Target: ATP-dependent Clp protease adapter protein ClpS, from Moraxella.

Target sequence: MSQHESDIDSQSDVVTKPEQAPEQAEVPLFHVVMHNDNFTTMDFVVFVLVEVFAHGMDKAVSLMMDIHRTGQAIVATLPKEIGEMKIAIVQEYAEEAEFPLLVTLERA

Starting nanobody (VHH) binder, numbered sequentially along the chain: ELQLVESGGGLVQAGGSLTVSCAASGFGFELVSMGWSRQAPGKERELVAAISIISYTEYADTVKGRFTISRDNAKNTLYLQMNSLKPEDTAMYYCAAVRGFGDIFRLEAYDYWGQGTQVTVSG

Nothing was measured experimentally; all structures and binding effects are computational predictions.

Design 1 changed the binder's isoleucine 54 to tyrosine and phenylalanine 101 to tyrosine. Ile54 had rested against target Met42, Asp43 and Val46, with a backbone hydrogen bond to Asp43, while Phe101 had contacted target Asp43, Phe44, Phe47 and Ala97. The predicted verdict was strongly destabilizing for binding. No reliable bound arrangement emerged. A ring may have been too bulky at position 54, although the two changes could not be separated.

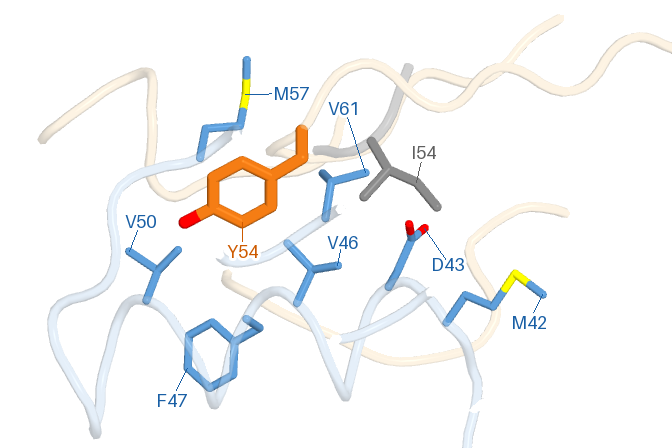
Isoleucine 54 to tyrosine, with the old side chain in gray, the new one in orange and target residues, including Met42, Asp43 and Val46, in blue. In every panel, a dashed line is a polar contact in that particular model; the discussion ignores those that don't recur across predictions.

Design 2 changed glutamate 30 to aspartate and phenylalanine 101 to isoleucine in the starting sequence. Glu30, in CDR1, had leaned on target Met57, and Phe101, in CDR3, on target Asp43, Phe44, Phe47 and Ala97. With these changes introduced, binding was predicted to weaken. Asp30 only grazed Met57, and Ile101 kept just Phe44 and Phe47. Both smaller side chains probably fell short of surface that the originals had covered.

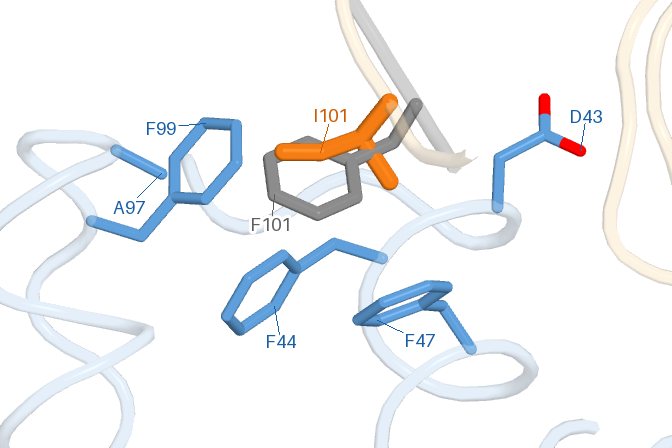
Phenylalanine 101 to isoleucine, beside target Asp43, Phe44, Phe47 and Ala97.

Design 3 changed glutamate 30 to tyrosine and serine 52 to histidine. Glu30 had touched target Met57, and Ser52, in CDR2, had hydrogen-bonded to target Asp43. This form of the binder was predicted to grip far less tightly than the parent sequence. Its position on the target was uncertain, so crowding of Asp43 by the histidine ring was only a possible explanation.

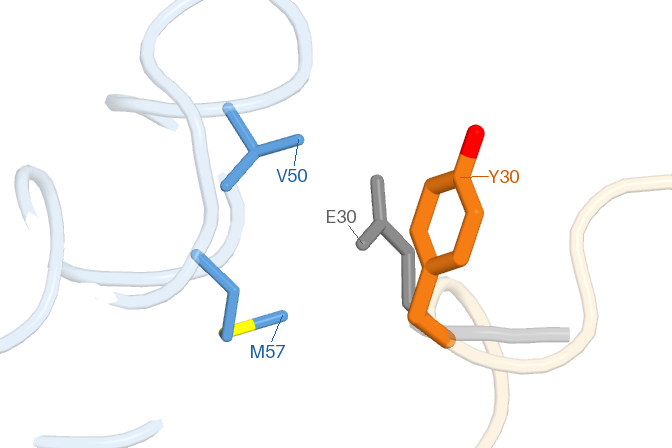
Glutamate 30 to tyrosine, overlaid on the parent's pose near target Val50 and Met57.

Design 4 changed leucine 31 to methionine and isoleucine 53 to arginine. Leu31 had sat against Phe47 and Val50 on a target helix, and Ile53 against Val46 and Phe47 on the same helix. The pair was computed to be highly destabilizing for binding. No dependable complex was obtained. Burying a charged arginine on this nonpolar patch would probably have been costly, though methionine may also have contributed.

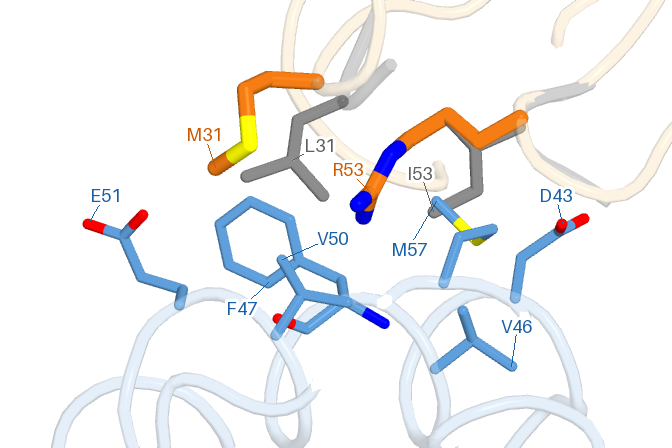
Isoleucine 53 to arginine and leucine 31 to methionine, overlaid on the parent's pose near target Val46, Phe47 and Val50.

Design 5 changed glutamate 30 to tyrosine and leucine 31 to valine. These CDR1 neighbors had together covered target Met57, Phe47 and Val50. Once both changes were made, modelled binding weakened sharply. The binder could not be placed with confidence. Valine, shorter than leucine, may have lost its reach to the helix, or tyrosine may have fitted poorly beside Met57.

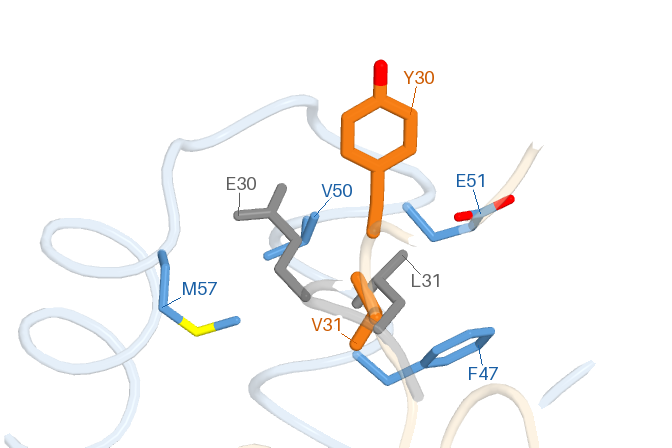
Leucine 31 to valine and glutamate 30 to tyrosine, with target Phe47, Val50, Glu51 and Met57.

Design 6 changed glutamate 30 to valine and serine 52 to histidine, replacing the binder's partners for target Met57 and Asp43, respectively. The resulting binder was expected to hold the target much more loosely. It gave no trustworthy pose. His52 had now fared badly alongside two different residues at position 30, which cast suspicion on it, but both designs had also lost Glu30.

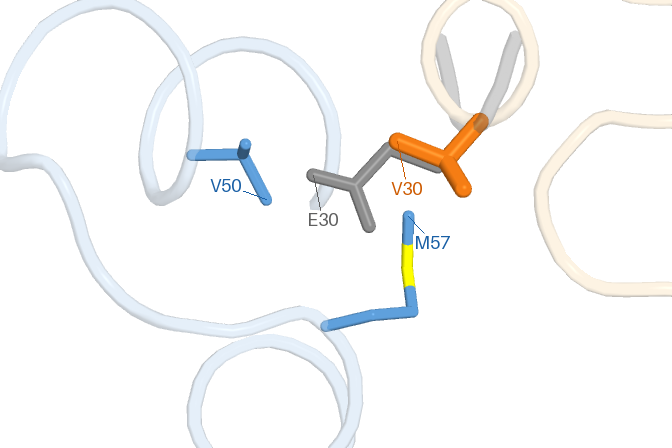
Glutamate 30 to valine, overlaid on the parent's pose beside target Val50 and Met57.

Design 7 changed serine 55 to glycine and tyrosine 56 to serine. Neither CDR2 residue had made lasting contact with the target. The predicted verdict was stabilizing for binding, and this design became the parent sequence. Gly55 and Ser56 made no lasting contact either, so their contacts did not explain the gain. Glycine's backbone freedom may have helped the loop carrying binder Ile53 and Ile54 to settle.

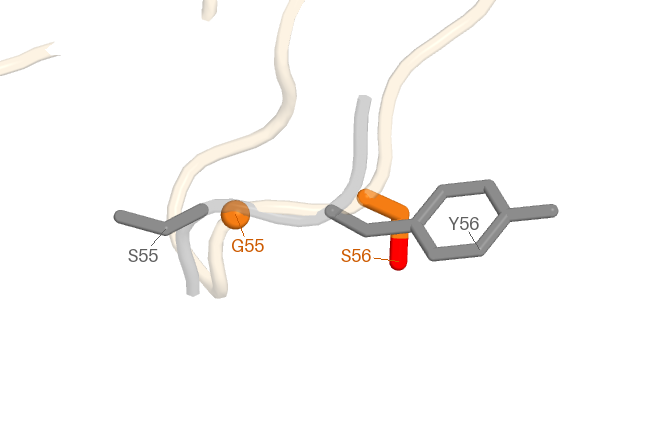
Tyrosine 56 to serine and serine 55 to glycine, with no target residue near enough to draw.

Design 8 changed serine 52 to glutamine and phenylalanine 101 to leucine. Ser52 had hydrogen-bonded to target Asp43, and Phe101 had lain against target Asp43, Phe44, Phe47 and Ala97. With this pair introduced, binding was predicted to fall far below that of the new parent sequence. No contacts could be assigned reliably. Glutamine may have been too long for its site, and leucine lacked a flat ring to set against the target's phenylalanines.

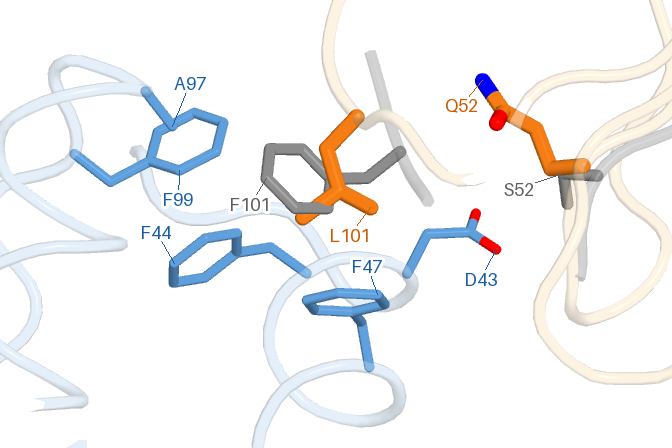
Phenylalanine 101 to leucine and serine 52 to glutamine, near target Asp43, Phe44 and Phe47.

Design 9 changed glutamate 30 to aspartate and isoleucine 53 to valine. Glu30 had touched target Met57, while Ile53 in this parent had contacted target Asp43, Val46 and Phe47 and made a backbone hydrogen bond to Asp43. This form was predicted to grip much less tightly. Although each side chain lost only one carbon, no convincing complex remained. Asp30 had still allowed a pose in design 2, which hinted that the full bulk of Ile53 mattered.

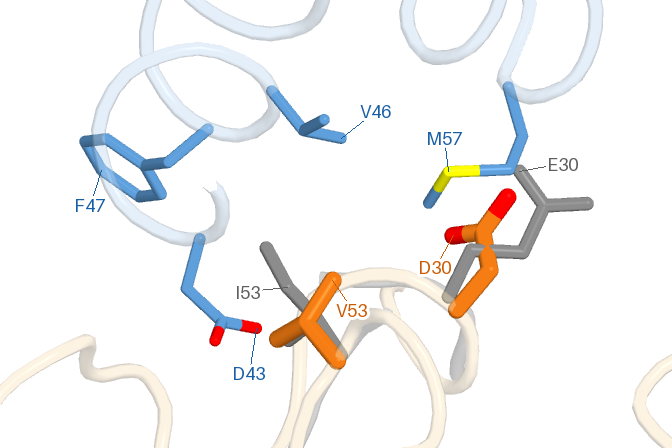
Isoleucine 53 to valine and glutamate 30 to aspartate, with target Asp43, Val46, Phe47 and Met57.

Design 10 changed isoleucine 54 to histidine and phenylalanine 101 to glutamine. Ile54 had engaged target Met42, Asp43 and Val46, and Phe101 target Asp43, Phe44, Phe47 and Ala97. The computed effect was severely destabilizing for binding. The binding mode was left unresolved. Both changes put polar groups where hydrocarbon had met a largely hydrophobic surface, a plausible reason for the loss.

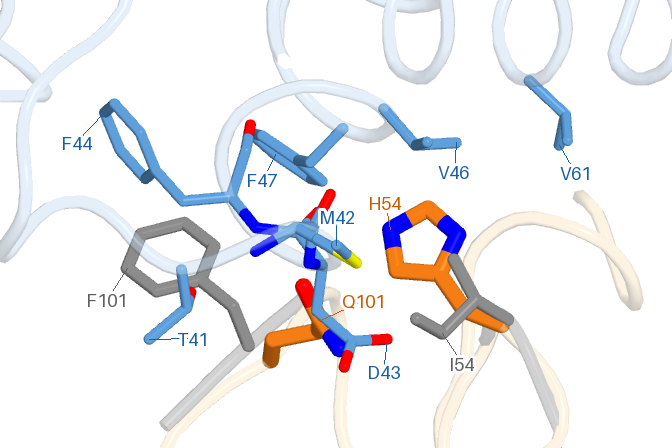
Phenylalanine 101 to glutamine and isoleucine 54 to histidine, overlaid on the parent's pose near target Met42, Asp43, Phe44, Val46 and Phe47.

Design 11 changed valine 32 to phenylalanine and glycine 100 to tyrosine. Val32, in CDR1, had had no persistent target contact, and Gly100, in CDR3, had only brushed target Phe47. When these changes were introduced, predicted binding improved, and both were carried into the parent sequence. Neither new ring touched the target consistently, but binder Phe101 gained a backbone hydrogen bond to target Thr41 and lost its contact with target Ala97. The benefit may therefore have come from a shift in CDR3.

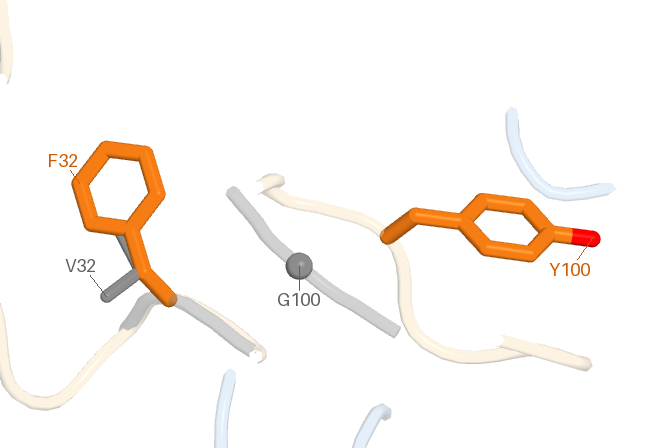
Glycine 100 to tyrosine and valine 32 to phenylalanine, with the old binder overlaid on the new pose and no target residue close enough to show.

Design 12 changed methionine 34 to leucine in CDR1 and aspartate 111 to lysine in CDR3. Neither original residue had engaged the target steadily. This form was predicted to grip about as tightly as the parent sequence, which was retained. Leu34 and Lys111 also formed no stable contacts, which probably explained why even a charge reversal made little difference.

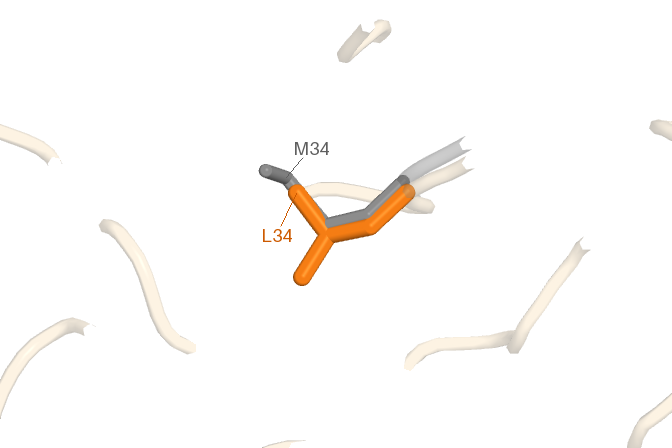
Methionine 34 to leucine, with no target residue within drawing range.

Design 13 changed serine 52 to glycine and phenylalanine 101 to tyrosine. Ser52 had hydrogen-bonded to target Asp43, and Phe101 had contacted target Asp43, Phe44 and Phe47, with a backbone hydrogen bond to Thr41. The computed verdict was stabilizing for binding, and both changes joined the parent sequence. Tyr101 kept all of those contacts, whereas Gly52 scarcely reached Asp43 and binder Ile54 lost its backbone hydrogen bond to that residue. The contacts did not account for the gain, though glycine may have relieved a tight fit. Tyrosine's acceptance here pointed toward Tyr54 as the problem in design 1, albeit in a different parent.

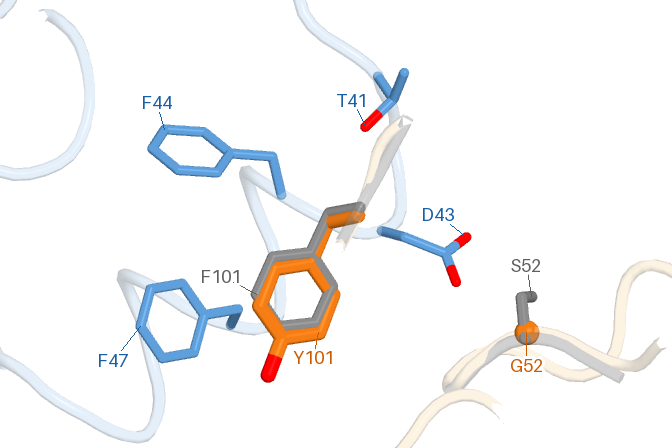
Phenylalanine 101 to tyrosine and serine 52 to glycine, with target Thr41, Asp43, Phe44 and Phe47.

Design 14 changed isoleucine 54 to tryptophan and tyrosine 101 to tryptophan. Ile54 had rested on target Met42 and Val46, and Tyr101 had engaged target Thr41, Asp43, Phe44 and Phe47. With both tryptophans in place, binding was expected to weaken greatly. Yet Trp101 kept the same partners, and Trp54 left Val46 to span target Met42, Asp43, Val61, Met64 and Met65, adding hydrogen bonds to Asp43. The wider contact did not explain the loss; accommodating the large rings may have strained the loops.

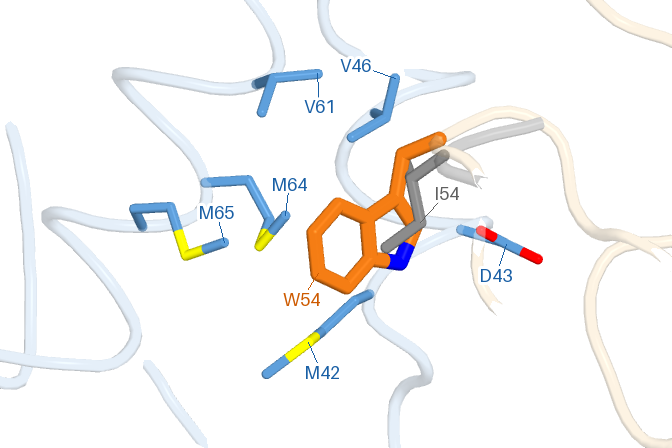
Isoleucine 54 to tryptophan, among target Met42, Asp43, Val46, Val61, Met64 and Met65.

Design 15 changed isoleucine 54 to phenylalanine and arginine 99 to serine. Ile54 had touched target Met42 and Val46, and Arg99, in CDR3, had formed a salt bridge with target Glu51. This version was modelled as holding the target far less tightly. No credible pose was found. Serine could not supply the charge pairing, and position 54 had again received a ring, so either change could have been responsible.

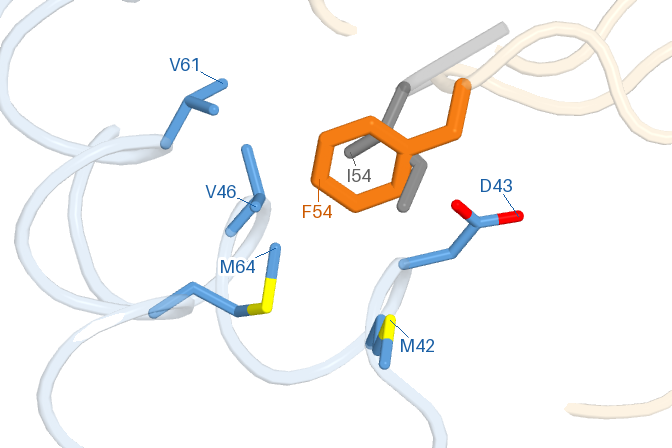
Isoleucine 54 to phenylalanine, near target Met42, Asp43, Val46, Val61 and Met64.

Design 16 changed glutamate 30 to lysine and tyrosine 101 to phenylalanine. Glu30 had leaned on target Met57, and Tyr101 had met target Thr41, Asp43, Phe44 and Phe47. The prediction was strongly destabilizing for binding. Phe101 preserved those contacts, but Lys30 only skimmed target Val50 and Met57, and binder Ile54 lost target Met42. Since Phe101 had served in earlier parents, the charge reversal seemed the likelier cause, although the missing hydroxyl could not be excluded.

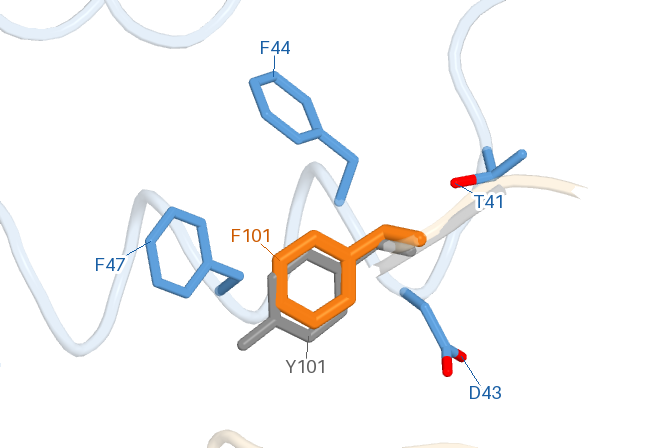
Tyrosine 101 to phenylalanine, beside target Thr41, Asp43, Phe44 and Phe47.

Design 17 changed isoleucine 53 to tyrosine and arginine 99 to lysine. Ile53 had nestled against target Asp43, Val46 and Phe47, with a backbone hydrogen bond to Asp43, and Arg99 had paired with target Glu51. This form was predicted to have a far weaker grip. Its placement was unreliable. Tyrosine may have overfilled the space against the helix, while lysine kept the charge but perhaps not the geometry for the salt bridge.

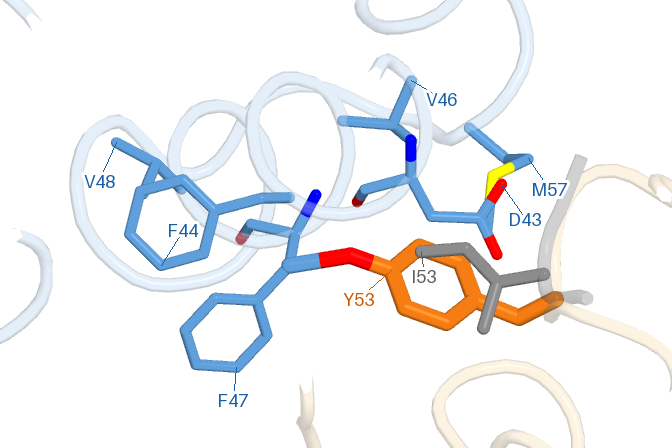
Isoleucine 53 to tyrosine, with target residues including Asp43, Val46 and Phe47.

Design 13 was the best overall, with a confidently modelled interface and far better predicted binding than the start. It carried valine 32 to phenylalanine, serine 52 to glycine, serine 55 to glycine, tyrosine 56 to serine, glycine 100 to tyrosine and phenylalanine 101 to tyrosine.

Final sequence: ELQLVESGGGLVQAGGSLTVSCAASGFGFELFSMGWSRQAPGKERELVAAIGIIGSTEYADTVKGRFTISRDNAKNTLYLQMNSLKPEDTAMYYCAAVRYYGDIFRLEAYDYWGQGTQVTVSG

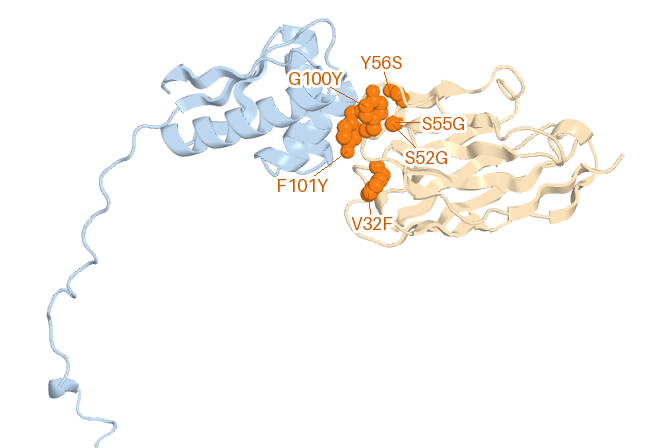
The final complex, with the target in pale blue, the binder in pale orange and side chains that differ from the start as orange spheres.

The predictions favored a binder that covered the target's hydrophobic helix face with medium-sized aliphatic side chains: Leu31 on target Phe47 and Val50, Ile53 on target Val46 and Phe47, and Ile54 on target Met42 and Val46. They favored tyrosine or phenylalanine at binder position 101, against target Asp43, Phe44 and Phe47. Around this core, binder Glu30 met target Met57, binder Arg99 paired with target Glu51, and backbone hydrogen bonds linked Ile53 to target Asp43 and Tyr101 to target Thr41.

Predicted gains came with small residues at binder positions 52, 55 and 56 and aromatics at 32 and 100, none of which made much direct contact. The predictions disfavored designs with larger residues at 52, rings at 53 or 54, charge or a shorter chain at 53, nonaromatic residues at 101, or replacements for Glu30, Leu31 or Arg99. Because every change was made as one of a pair, these preferences for single positions remained inferences.